# Side-chain chemistry at a nanobody interface with a DnaA-domain protein

The surface covered by the starting nanobody was largely helical, a mixture of basic, aromatic and small side chains touched by all three of its complementarity-determining regions (CDRs). It belongs to a *Tannerella forsythia* protein containing the C-terminal domain of the chromosomal replication initiator DnaA. The structures and binding outcomes here were all predicted, with no affinity measurements behind them.

Target sequence: MKEWALVNRACRACGVSKEELLSNSRKRDVVVARQMLCYVLRKKGYAWQMCGRVVGRDHATAMHGARVFAEQLSLGETLTVHVWQAFEGANALIASAGDRTCSF

Starting nanobody: EVQLVESGGGLVQAGGSLGLSCSASGLTSTILIMGWYRQAPGKQREFVARIIKAGLTFYADTVKGRFTISRDNAKNTVYLQMNSLKPEDTAVYYCSSITRYVEDYWGQGTLVTVSS

Residues are numbered sequentially along each chain, not by an antibody scheme. Every variant was built on the current lead, initially the starting nanobody, and compared with it. Substitutions always refer to the binder.

## 1. I98E

In CDR3, I98 rested against target residues Y39 and K43. Replacing it with glutamate gave a predicted gain, and this variant became the current lead.

E98 kept both contacts while adding a hydrogen bond to Y39 and a salt bridge with K43. A carboxylate probably suited the neighbouring hydroxyl and amine better than a hydrocarbon did. The binder also shifted, bringing its L56 against target V81 and its Y101 against target R67.

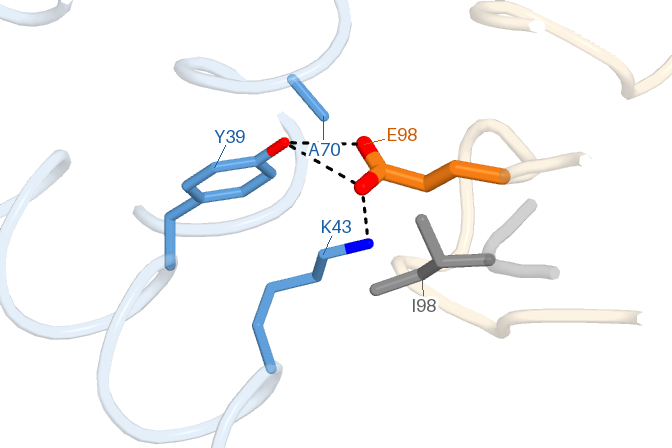
I98E beside target Y39, K43 and A70, with the old side chain in gray, the new one in orange and target residues in blue. Here and below, any dashes link polar atoms that lie close in one sampled model; the text counts only contacts that most of the models share.

## 2. K53W and Y101N

K53 in CDR2 touched target S74, and Y101 in CDR3 lay against target R67. Changing them together made the modelled interaction much weaker.

No reliable binding arrangement emerged. Tryptophan may have been awkward near S74, or asparagine a poor replacement for a ring beside arginine, but the effects could not be separated.

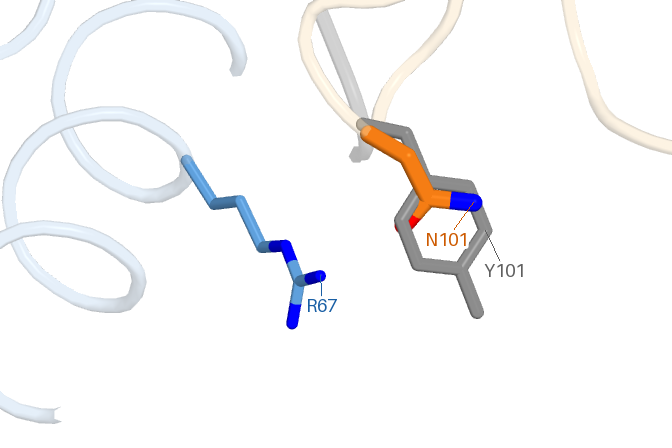
Y101N with target R67.

## 3. F58D

This substitution put aspartate in place of a CDR2 phenylalanine that contacted target Q85. The modelled interaction grew stronger, and F58D joined I98E in the current lead.

The binder moved so that D58 met target loop residues A92 and L93. Binder R50, I52 and L56 also reached L93, while R50 left target W84. A smaller, polar side chain plausibly let CDR2 settle against this loop.

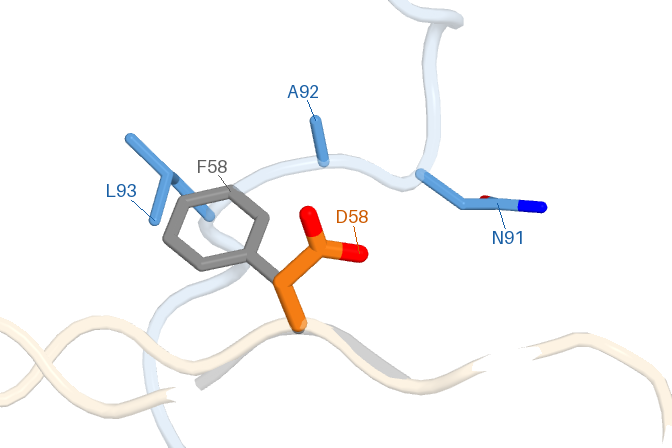
F58D with target N91, A92 and L93, the old binder overlaid on the new pose.

## 4. E98H and V102I

Binder E98 bonded to target Y39 and K43, while V102, also in CDR3, sat among target Y39, R42, K43, A66 and R67. The double substitution brought a large predicted loss.

The complex could not be modelled with confidence. Histidine lacks the negative charge that paired with K43, a plausible cause, although this variant alone could not clear V102I.

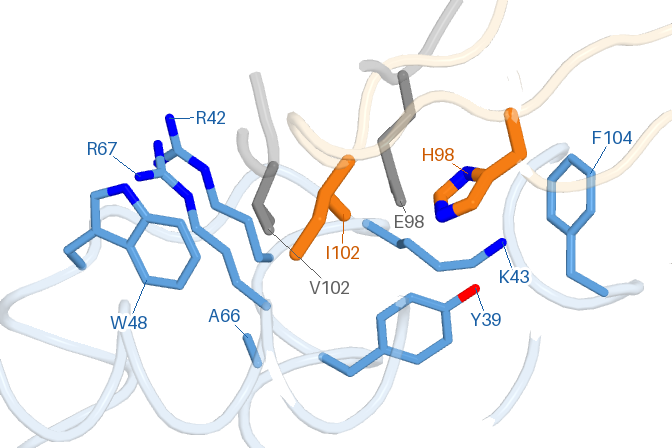
V102I and E98H with target Y39, R42, K43, W48, A66, R67 and F104.

## 5. L56K

L56 in CDR2 lay against target V81, L93, I94 and A95. With lysine there, the modelled interaction weakened sharply.

No dependable pose was found. All four of leucine's partners were nonpolar, so the likely cost was placing a charge where nothing compensated for lost water.

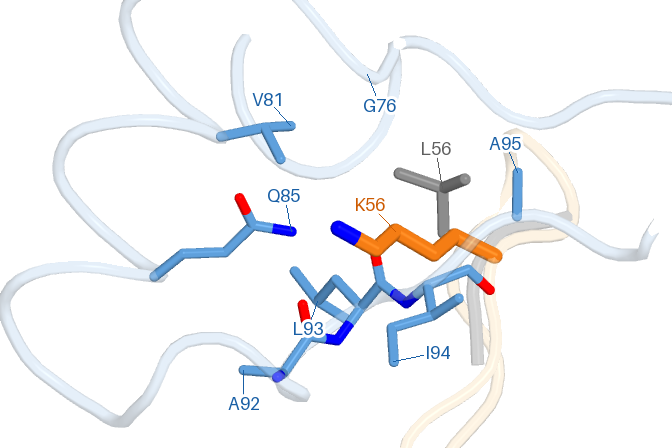
L56K with target G76, V81, Q85, A92, L93, I94 and A95, the variant overlaid on the earlier design's pose.

## 6. V102I

Here isoleucine alone replaced the valine that touched target Y39, R42, K43, A66 and R67. Predicted binding was essentially unchanged, and the current lead kept valine.

Despite a shift in pose, I102 touched the same residues. The site apparently accommodated an extra carbon without rewarding it, which pointed to E98H as the main problem in variant 4.

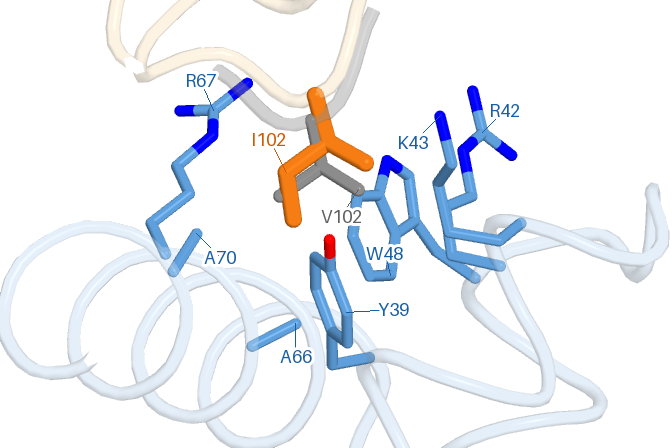
V102I with target Y39, R42, K43, W48, A66, R67 and A70.

## 7. D58L and V102M

D58 contacted target A92 and L93, and V102 occupied the site around target Y39 and A66. Introducing leucine and methionine, respectively, produced a steep predicted loss.

The binder's placement became uncertain. Leucine removed a polar group beside the loop, and methionine was longer and more flexible than valine; either could have been responsible.

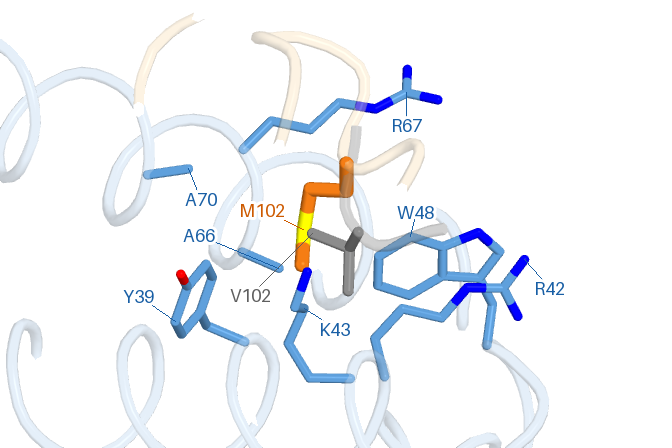
V102M with target Y39, R42, K43, W48, A66, R67 and A70.

## 8. E98Y and Y101L

These CDR3 substitutions replaced the glutamate bonded to target Y39 and K43 and the tyrosine beside target R67. The modelled interaction became far weaker.

There was no trustworthy structure to inspect. Both the salt-bridging carboxylate and the aromatic ring at 101 were gone, so neither change could be singled out.

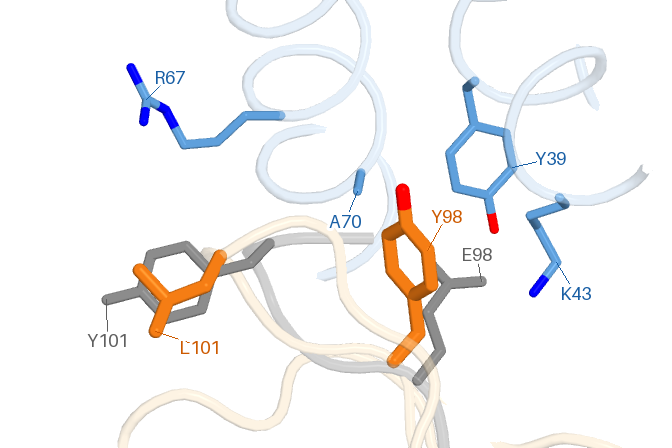
E98Y and Y101L with target Y39, K43, R67 and A70.

## 9. E98D

Aspartate preserved the charge of E98, the partner of target Y39 and K43, on a chain one carbon shorter. A large predicted loss followed.

No convincing pose remained, so negative charge alone was insufficient. The shorter chain may have left its carboxylate near the interface yet out of reach of its partners, a penalty the original isoleucine would not have paid.

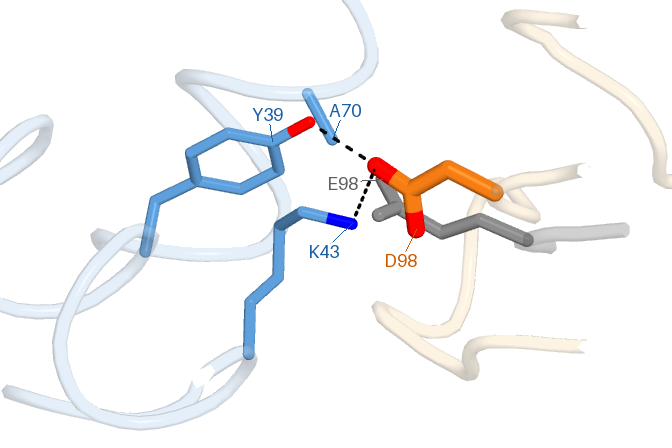
E98D with target Y39, K43 and A70.

## 10. E98R

Arginine reversed the charge of the residue bonded to target Y39 and K43. The modelled interaction was greatly weakened.

The binder found no well-defined position. A bulky cation was probably repelled by target K43 and nearby R42.

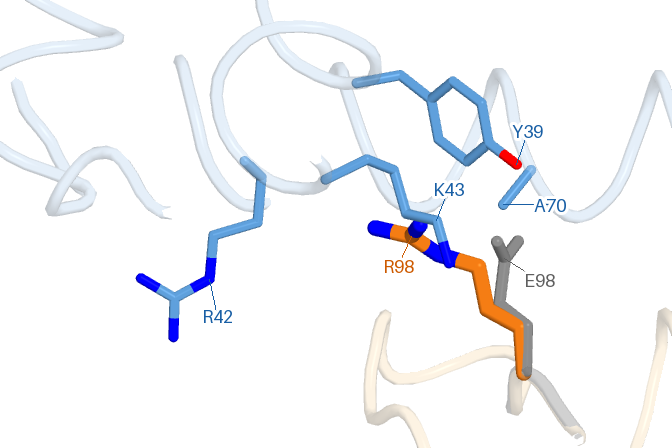
E98R with target Y39, R42, K43 and A70, the variant overlaid on the earlier design's pose.

## 11. K53N

Binder K53, whose only steady partner was target S74, was changed to asparagine. This resulted in a heavy predicted loss.

No reliable complex emerged, which that modest contact did not explain. Lysine's length or charge may have mattered, and its removal could also have contributed in variant 2.

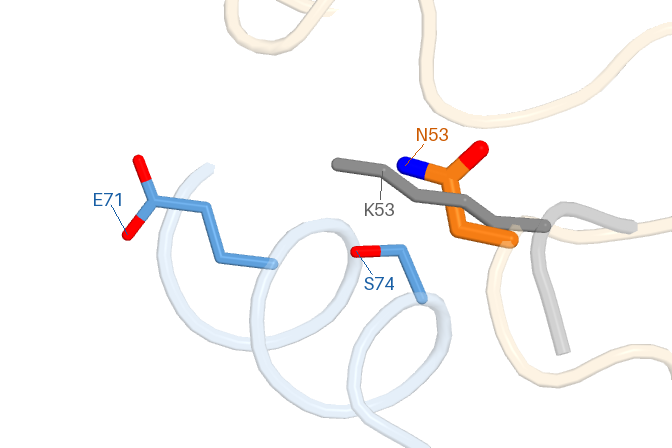
K53N with target E71 and S74.

## 12. A54Y and V102F

A54 in CDR2 made a backbone-to-backbone hydrogen bond with target S74 and touched L75, while V102 sat against the target's Y39 and A66 region. Aromatic rings at both positions left the modelled interaction much weaker.

The pose was unresolved. Crowding was a reasonable explanation at either site, since both had held small side chains close to target helices.

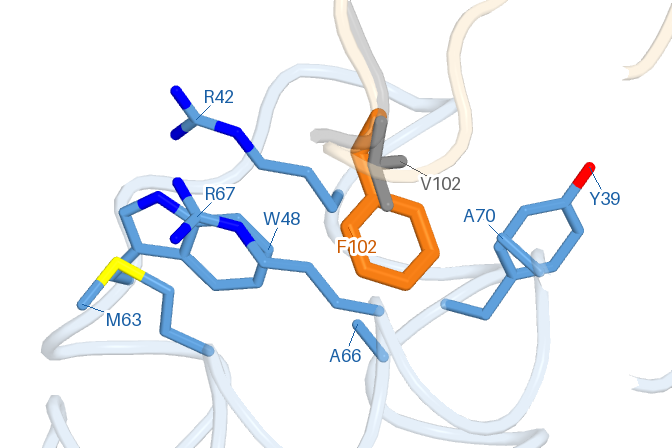
V102F with target Y39, R42, W48, M63, A66, R67 and A70, the variant overlaid on the earlier design's pose.

## 13. I33M and M34V

In CDR1, I33 only grazed target Y39, and M34 had no persistent target contact. Together the substitutions yielded a predicted gain, and both entered the current lead.

M33 brushed target Y39 and L73, and V34 contacted target F104. Binder Y101 gained a backbone hydrogen bond to target R67, while binder R50 lost its packing against target L93. The nonpolar contact with F104 may have helped, as may a subtle rearrangement, but neither substitution was tested alone.

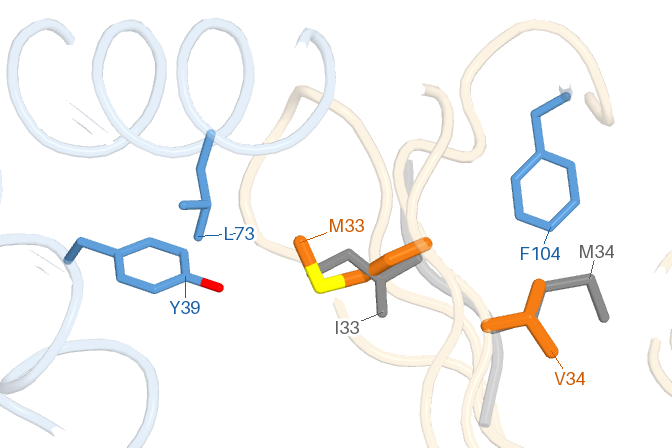
I33M and M34V with target Y39, L73 and F104.

## 14. R50Q

R50 in CDR2 now had only a marginal contact with target L93. Exchanging it for glutamine caused a large predicted loss.

No credible pose was obtained, and so slight a contact could not account for that. Arginine may instead have supported the binder's own structure.

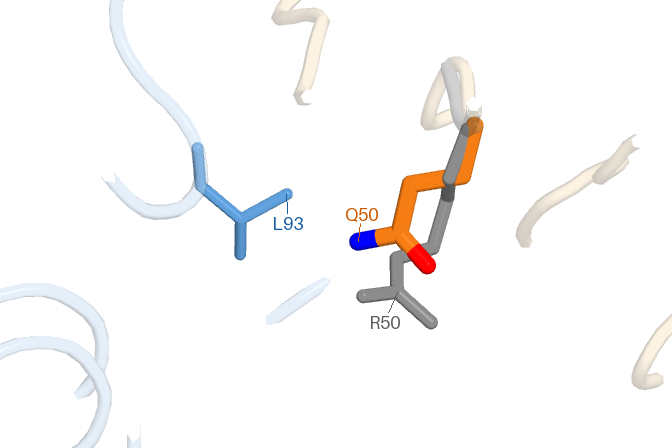
R50Q with target L93, the variant overlaid on the earlier design's pose.

## 15. D58N

By this stage D58 packed against target A92 and L93 and hydrogen-bonded to the L93 backbone. With asparagine, similar in shape but neutral, the modelled interaction got weaker.

N58 merely skimmed target Q85. Binder I52 lost its contact with target L93, and backbone hydrogen bonds from binder T57 to L93 and binder Y101 to target R67 disappeared. The carboxylate, a stronger hydrogen-bond acceptor than an amide, had probably helped hold the target loop against CDR2, so smallness and polarity were not enough.

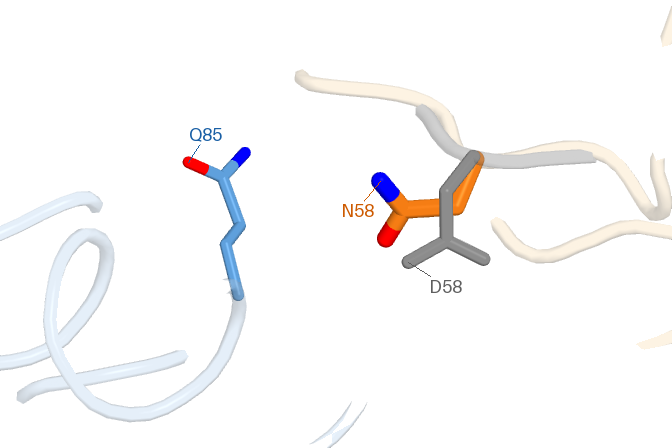
D58N with target Q85, the old binder overlaid on the new pose.

## 16. A54H and E98D

Histidine replaced the alanine beside target S74 and L75, and aspartate replaced the glutamate bonded to target Y39 and K43. The predicted loss was large.

The binder could not be placed reliably. E98D alone had done comparable damage in variant 9, so little could be learned about A54H.

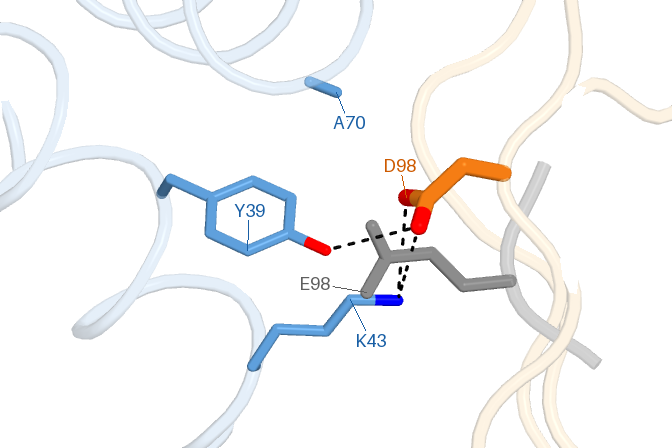
E98D with target Y39, K43 and A70.

## What this target wants from a binder

The best design was variant 13, carrying I33M, M34V, F58D and I98E. Its interface was modelled with confidence, and its predicted gain over the start was large.

Final nanobody: EVQLVESGGGLVQAGGSLGLSCSASGLTSTILMVGWYRQAPGKQREFVARIIKAGLTDYADTVKGRFTISRDNAKNTVYLQMNSLKPEDTAVYYCSSETRYVEDYWGQGTLVTVSS

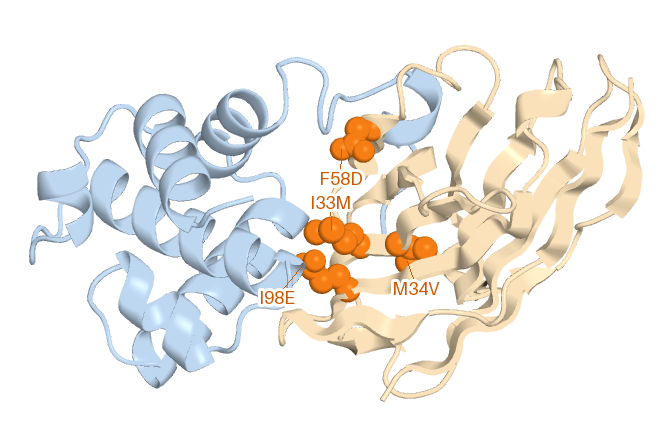
The final complex, with the target in pale blue, the binder in pale orange and side chains that differ from the start as orange spheres.

In CDR3, the predictions favor glutamate at 98, with the charge and reach to engage target Y39 and K43, and a compact branched residue at 102, either valine or isoleucine. Binder D104 also paired with target K43, and binder Y101 engaged target R67, although neither was varied alone.

In CDR2, they favor aspartate at 58 and a nonpolar residue such as leucine at 56, facing the target loop from A92 to A95, with binder T57 supplying backbone hydrogen bonds. They also favor retaining R50 and K53, despite their sparse contacts. Binder L32, I52 and A54 covered the area around target S74. M33 and V34 were favored as a pair, with V34 joining framework residues R71 and V78 against target F104.

The predictions argue against a shorter acid or a positive charge at 98, lysine at 56 and neutralizing D58. Larger residues at 54, and methionine or phenylalanine at 102, call for caution, though their predicted losses came only in combination with other substitutions.